# A nanobody against a Thiamine S protein

A phenylalanine stands just ahead of the Ala-Gly-Gly tail of the Thiamine S protein from Chitinophagaceae, on a loop beside a largely hydrophobic patch of strands. Loop and patch together form the site for the nanobody examined here. Every structure and binding outcome described is a computational prediction, not a measurement.

Target sequence: MPVQVIVFGQLTDILGHQPITMDDAPDTGTLIKELNQRYPALEKAPYIIAVDKTIVNGNVLLTGNNTVALLPPFAGG

Starting nanobody: EVQLVESGGGLVQPGGSLTLSCAASGFTVSSNDMAWYRQAPGKKRELVAGIVDIDFGQYMDSVKGRFTISRDNAKNSVYLQMNSLRAEDTAVYYCATRIPDPDNPDDPNAYIDLWGQGTLVTVSS

Structure prediction before any mutation:
């Protein structure tokens, strides 16, 4: 089942403005690994991950038809 | 100057509701990603909700379905609607954003974090 990846803010300079469809990503860790392989500059960028509008920490399972958002940090500490 | 001012906090019983407001001045909320953070006594500050465009809110898992972030561009304000409040929601709530650094106009990557003073929400029976 495909997963849609959308990006916001300055991350569009790395991944573009169009949604990216990713197949065969069973979790966010695998998804990020595959994105880093396609877009090496992503490894250097700070971002927050949300799955279906839920901010996630660590590795979470993807069950297909998820929307994964990569967001710039809103504010830092 | 630039400023964020939170309001709407108070004492509420479990299961109750509150609406927090964040009024911005010196910049526009429509041009900036906006967020609510909270800090409970003895705990680190945590991201509660963020909004990155007109309709795209993101939430920490424990508040999803109970809290809603929104903005009103005409009032230059951001809101956090909090429903079904629980004791663990007790915290000081902060509105926050990142704006371009006015002291470094030649650096397109220079930003400063802008925080309000906070508004206390206490959920207690």
């Amino acid at each position: 089942m495909p997963v849609q990846v959308i990006v916001f803010g300055q991350l569009t300079d790395i991944l573009g403005h169009q949604p990216i469809t990713m197949d065969d990503a069973p979790d966010t860790g695998t998804l990020i690994k595959e994105l880093n392989q396609r877009y090496p500059a992503l490894e250097k960028a700070p971002y927050i991950i949300a799955v279906d509008k839920t901010i996630v920490n660590g590795n979470v399972l993807l069950t297909g038809n998820n929307t994964v958002a990569l967001l710039p940090p809103f504010a830092g500490g | 100057e630039v400023q964020l001012v939170e309001s709407g906090g108070g004492l509420v019983q479990p299961g109750g509701s509150l609406t927090l407001s964040c009024a911005a001045s010196g910049f526009t909320v429509s041009s900036n990603d906006m967020a609510w953070y909270r800090q409970a006594p003895g705990k680190k500050r945590e991201l509660v909700a963020g909004i990155v465009d007109i309709d795209f809110g993101q939430y920490m898992d424990s508040v999803k379905g109970r809290f809603t972030i929104s903005r009103d561009n005409a009032k230059n304000s951001v809101y956090l609607q909090m429903n079904s409040l629980r004791a663990e929601d007790t915290a000081v709530y902060y509105c926050a954003t990142r704006i371009p650094d006015p002291d470094n106009p030649d650096d397109p990557n220079a930003y400063i974090d802008l925080w309000g003073q906070g508004t206390l929400v206490t959920v207690s029976s």

Numbering runs sequentially along each chain, following no antibody scheme. Substitutions are always in the binder and are made on the working design, the best so far.

## Around target Phe74 and the tail

The first variant puts tyrosine in place of Gly50, a CDR2 residue that only grazes target Phe74. Modelled in complex, it is seemingly no different as a binder, and Gly50 stays. The tyrosine meets target Leu71 and Phe74 and hydrogen-bonds to the Pro72 backbone, but binder Asp33 loses Phe74 and binder Tyr37 shifts from target Ala75 to Phe74. Gains and losses may cancel.

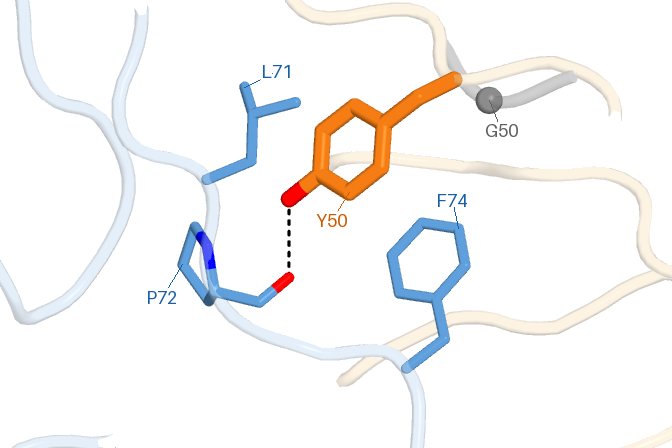
Tyrosine in place of Gly50 near target Leu71, Pro72 and Phe74, with old side chain gray, new orange and target residues blue. Dashes in these pictures mark polar contacts in a single prediction; some don't hold up in repeat predictions, and the text doesn't count them.

Next come leucine in place of Val52, tyrosine in place of Thr97 and leucine in place of Asp113. Val52 rests on target Phe8, Leu71 and Phe74, while Thr97 skims target Phe74 and Ala75. Asp113, in CDR3, lies against target Ala75 and hydrogen-bonds to the Gly76 backbone. The interface is predicted to bind worse. No reliable arrangement emerges, and no single substitution can be blamed.

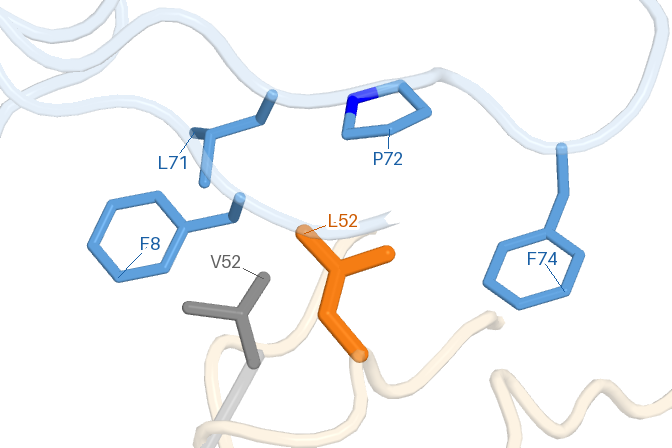
Leucine in place of Val52, with target Phe8, Leu71, Pro72 and Phe74.

Isoleucine in place of Asp113 alters that tail contact alone. When it is modelled, the complex is destabilized. Its geometry is uncertain, but a hydrocarbon side chain cannot hydrogen-bond to the target backbone, which may explain the loss.

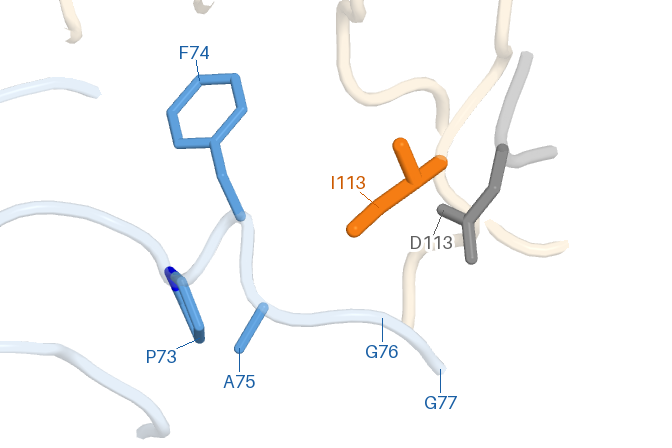
Isoleucine in place of Asp113, with target Pro73 through Gly77.

Ala96 in CDR3 lightly touches target Ala75. If tyrosine takes its place, the complex is expected to form less readily. The binder finds no settled position, perhaps because the ring lacks room.

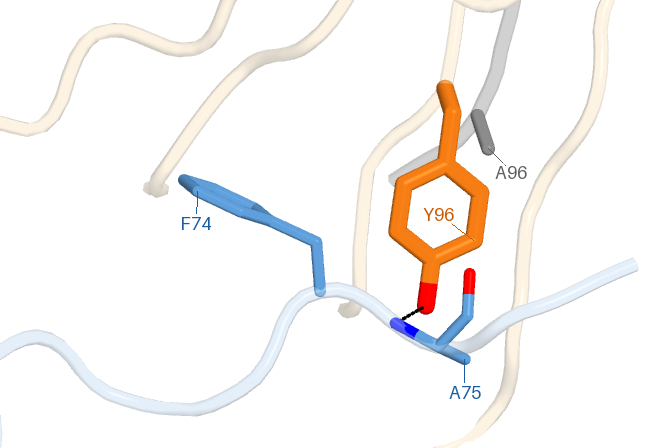
Tyrosine in place of Ala96, with target Phe74 and Ala75.

## The strand face and its edge

Phenylalanine in place of Tyr59 removes a hydroxyl from a CDR2 residue whose backbone hydrogen-bonds to those of target Lys53 and Ile55. The modelled variant is seemingly a weaker binder, with no dependable placement. The backbone bonds do not explain this, since phenylalanine could make them too.

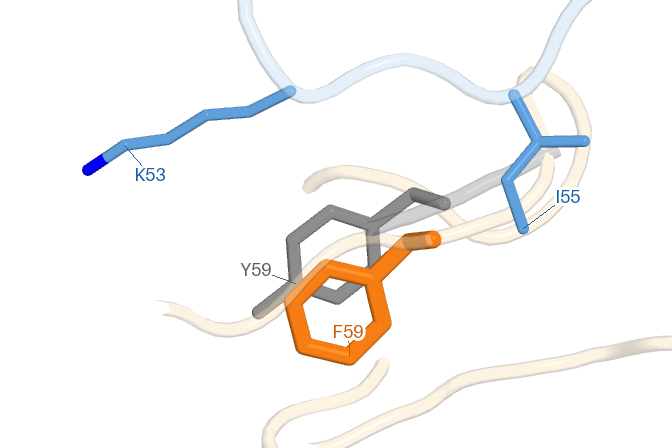
Phenylalanine in place of Tyr59, with target Lys53 and Ile55.

Another variant has leucine in place of Ile51, phenylalanine in place of Asp55 and lysine in place of Phe56. Ile51 grazes target Phe74, Asp55 has no steady partner, and Phe56 covers target Ile6, Phe8, Lys53 and Ala69. The interface is predicted to bind worse. Its contacts are unresolved; putting a charge on that mostly nonpolar patch is one possible cause.

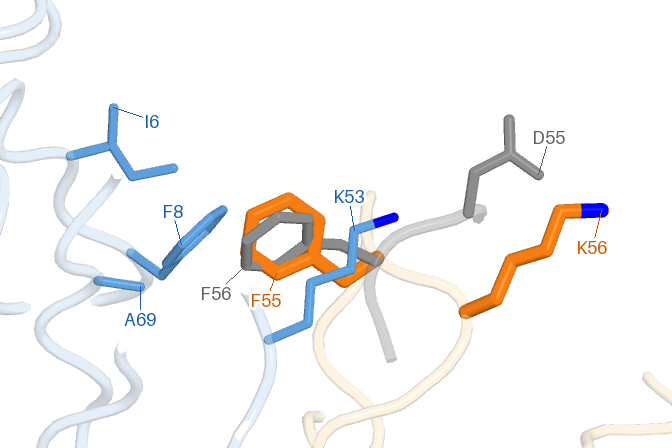
Phenylalanine and lysine in place of Asp55 and Phe56, with target Ile6, Phe8, Lys53 and Ala69.

Tryptophan in place of Asp55 comes with tyrosine in place of Gly57, which brushes target Lys53, and aspartate in place of the backbone-paired Tyr59. When these are modelled, the complex is destabilized. No clear binding mode remains, possibly because the backbone pairing is disturbed.

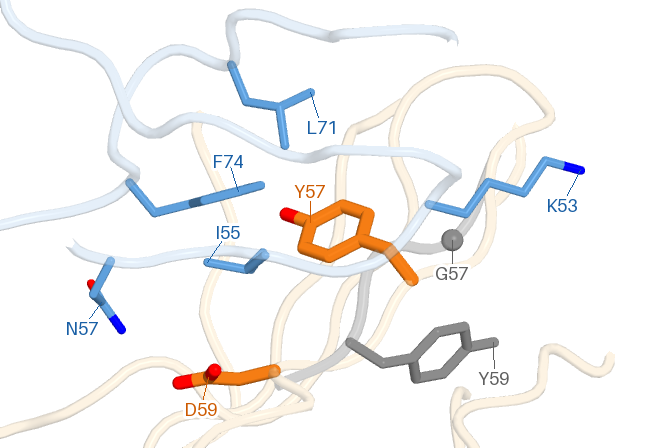
Aspartate and tyrosine in place of Tyr59 and Gly57, with target Lys53, Ile55, Asn57, Leu71 and Phe74.

## Target Phe8 and the C-terminal loop

Arg98 in CDR3 shares a backbone hydrogen bond with target Phe74. If asparagine replaces it, the complex is expected to form less readily. The placement is unreliable, and a backbone bond alone does not explain a side-chain preference.

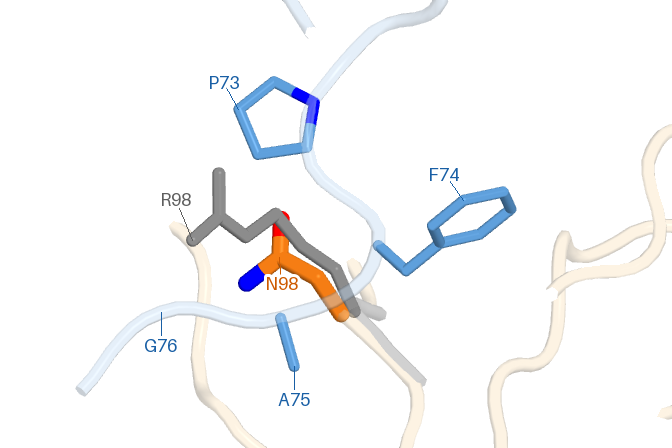
Asparagine in place of Arg98, laid onto the earlier pose, with target Pro73 through Gly76.

The working design, still the starting sequence, next receives glutamate in place of Asp53, a CDR2 residue that scarcely reaches target Phe8. The modelled variant is seemingly a stronger binder and becomes the working design. Glu53 lies against the Phe8 ring, plausibly helped by its extra methylene.

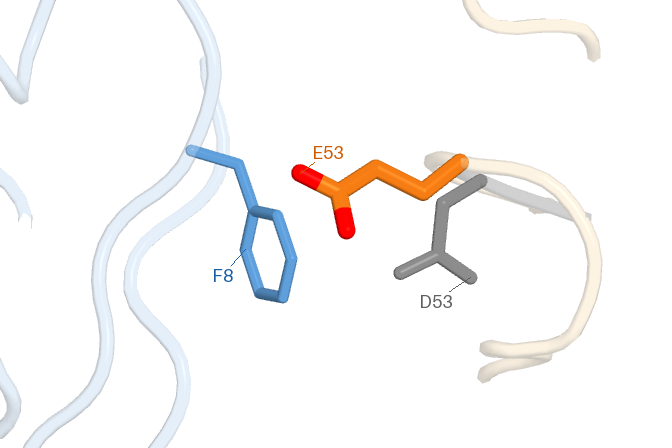
Glutamate in place of Asp53, with target Phe8.

Aspartate in place of Glu53 is then combined with isoleucine in place of Phe56 and glycine in place of Arg98. Glu53 touches target Phe8, Phe56 covers target Ile6, Phe8 and Lys53, and Arg98 now leans on target Phe74 besides bonding to it. The interface is predicted to bind far worse. No trustworthy structure results, though shrinking three contact residues probably costs packing.

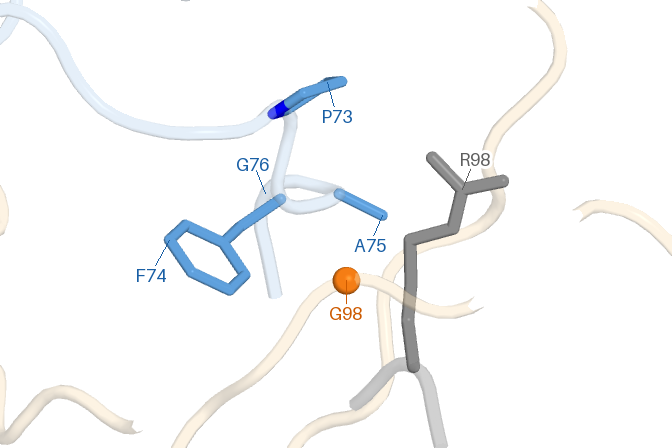
Glycine in place of Arg98, with target Pro73 through Gly76.

Tryptophan in place of Gly50 changes the position that grazes target Phe74. When it is modelled, the complex is greatly destabilized and its arrangement is uncertain. A space that tolerates tyrosine may be too small for an indole.

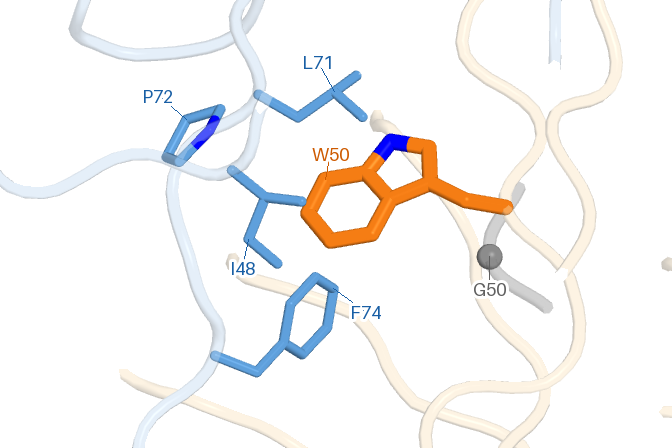
Tryptophan in place of Gly50, with target Ile48, Leu71, Pro72 and Phe74.

Asp113 still contacts target Ala75 and Gly76. If methionine takes its place, the complex is expected to form far less readily. The new contacts are unclear, but flexibility apparently cannot make up for the missing carboxylate.

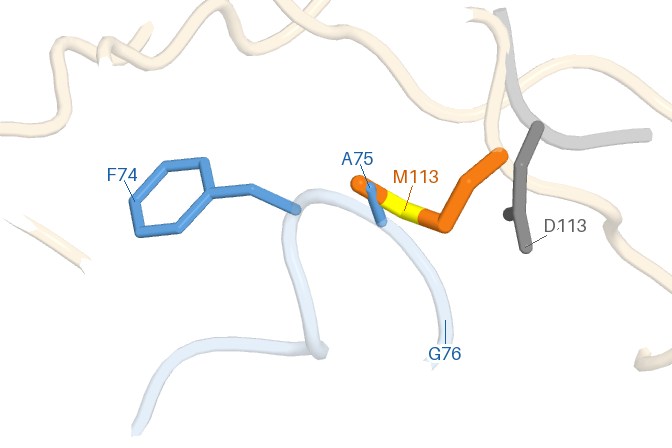
Methionine in place of Asp113, laid onto the earlier pose, with target Phe74, Ala75 and Gly76.

Asparagine in place of Asp113 presents a neutral group of similar size to the same tail. The modelled variant is seemingly a much weaker binder, without a definite position. Together with the other substitutions here, this suggests that the charge matters, perhaps because carboxylates accept backbone hydrogen bonds especially well.

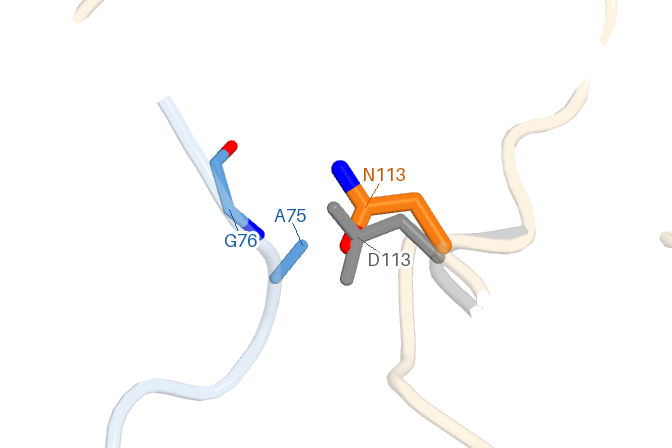
Asparagine in place of Asp113, laid onto the earlier pose, with target Ala75 and Gly76.

## CDR2 across the hydrophobic patch

The next variant has aspartate in place of Glu53, alanine in place of Gly57 and tyrosine in place of Gln58. Glu53 meets target Phe8, Gly57 brushes target Lys53, and Gln58 sits among target Ala50, Lys53, Ile55 and Leu71. The interface is predicted to bind better, and all three substitutions enter the working design.

Tyr58 contacts target Ile48, Lys53, Ile55 and Leu71. Asp53 now rests on target Phe8, while Ala57 only brushes target Lys53. Binder Phe56 gains target Leu71, and binder Leu47 loses target Phe74. A ring may suit this nonpolar surface better than an amide, but its contribution is not isolated.

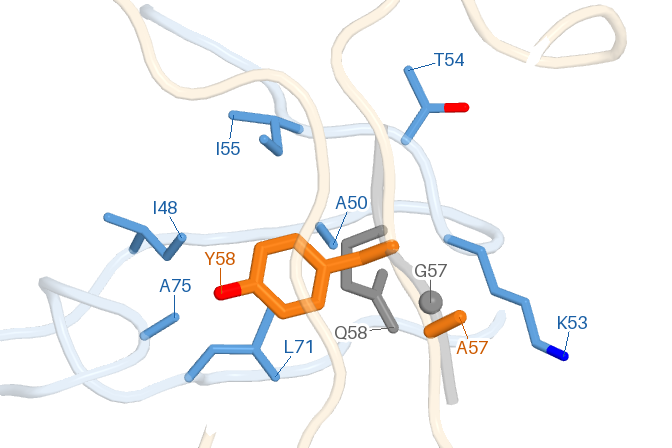
Tyrosine and alanine in place of Gln58 and Gly57, with target residues including Ile48, Ala50, Lys53, Ile55 and Leu71.

Tryptophan in place of Asp53, valine in place of Tyr59 and threonine in place of Arg98 alter the partners of target Phe8, the Lys53 and Ile55 backbone, and Phe74, respectively. When they are modelled, the complex is greatly destabilized. No convincing fit emerges, and the three effects cannot be separated.

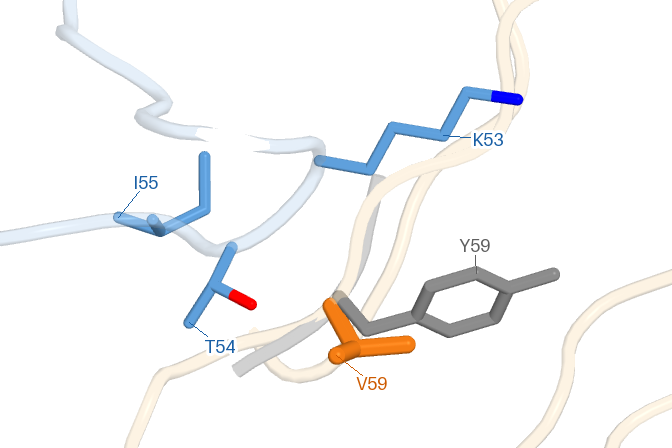
Valine in place of Tyr59, with target Lys53, Thr54 and Ile55.

Tyrosine in place of Asp53 changes only that neighbour of target Phe8. With this substitution, the complex is expected to form less readily. Tyr53 makes no lasting target contact, perhaps because its ring cannot fit where the smaller acids sit.

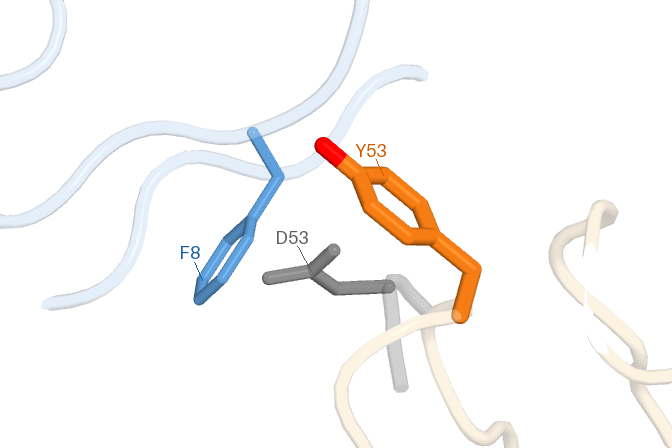
Tyrosine in place of Asp53, with target Phe8.

Leucine in place of Tyr58 exchanges the ring lying on target Ile48, Lys53, Ile55 and Leu71 for a branched chain. The modelled variant is seemingly a stronger binder and becomes the working design. Leu58 gives up target Ile48, keeps the other three and adds target Ala50 and Phe74. Binder Leu47 regains its contact with Phe74 and binder Arg98 its backbone bond there, although Phe56 leaves target Leu71. The compact side chain probably lets the surfaces settle together more closely.

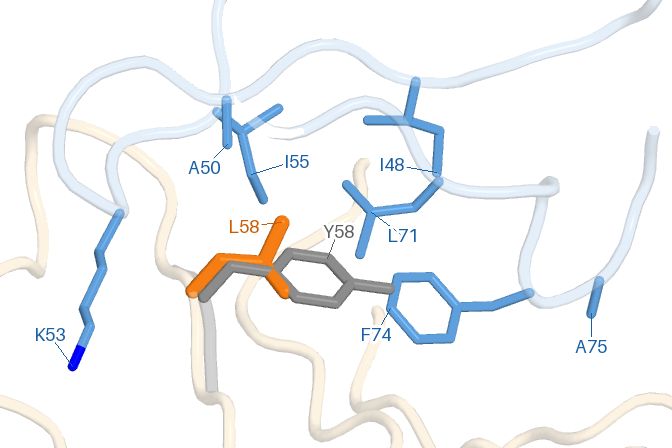
Leucine in place of Tyr58, with target Ile48, Ala50, Lys53, Ile55, Leu71, Phe74 and Ala75.

Glutamate in place of Asp53 is tried in this setting, where aspartate rests on target Phe8. The interface is predicted to bind about the same, and Asp53 stays. Glu53 keeps that contact, and binder Leu47 gains target Ile48. Extra length may offer little once aspartate already reaches the ring.

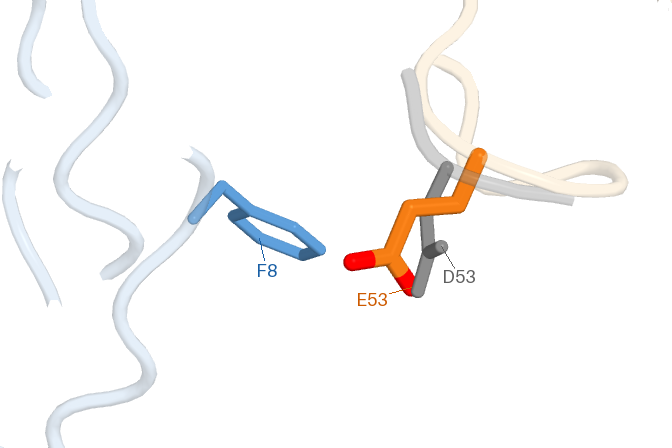
Glutamate in place of Asp53, beside target Phe8.

## The whole interface

The best design carries alanine in place of Gly57 and leucine in place of Gln58. It is predicted to bind far better than the start, with a confidently modelled interface.

Final nanobody: EVQLVESGGGLVQPGGSLTLSCAASGFTVSSNDMAWYRQAPGKKRELVAGIVDIDFALYMDSVKGRFTISRDNAKNSVYLQMNSLRAEDTAVYYCATRIPDPDNPDDPNAYIDLWGQGTLVTVSS

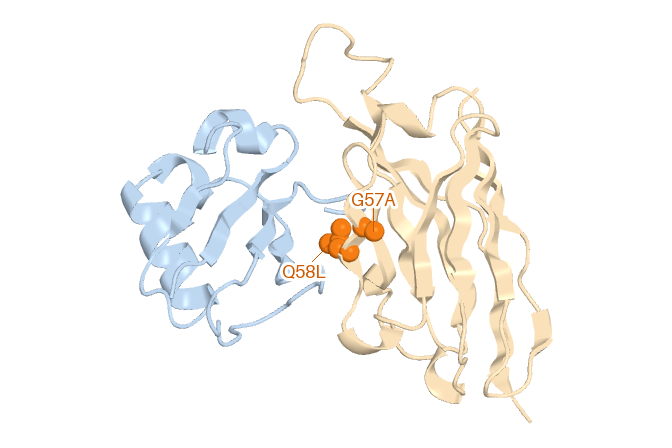
The whole final complex, target pale blue and binder pale orange, with the Ala57 and Leu58 side chains as orange spheres.

The predictions favor a hydrophobic centre held by polar edges. Binder Leu47, Val52, Phe56 and Leu58 cover the target's strand face and Phe74, with leucine preferred to tyrosine at position 58. Ala57 is compatible, though never tested alone. Position 53 suits an acidic side chain that reaches target Phe8.

At one edge, binder Tyr59 pairs with the backbone of target Lys53 and Ile55, and binder Lys64 hydrogen-bonds to target Asp52 and Thr54. At the other, binder Arg98, Tyr37 and Asp113 hold the backbone of target Phe74, Ala75 and Gly76, respectively.

The predictions disfavor losing the carboxylate at binder position 113, replacing Tyr59 or Arg98, and introducing tryptophan at 50 or tyrosine at 53 or 96. They favor a close nonpolar fit over added bulk, with the hydrogen bonds to the target backbone left intact.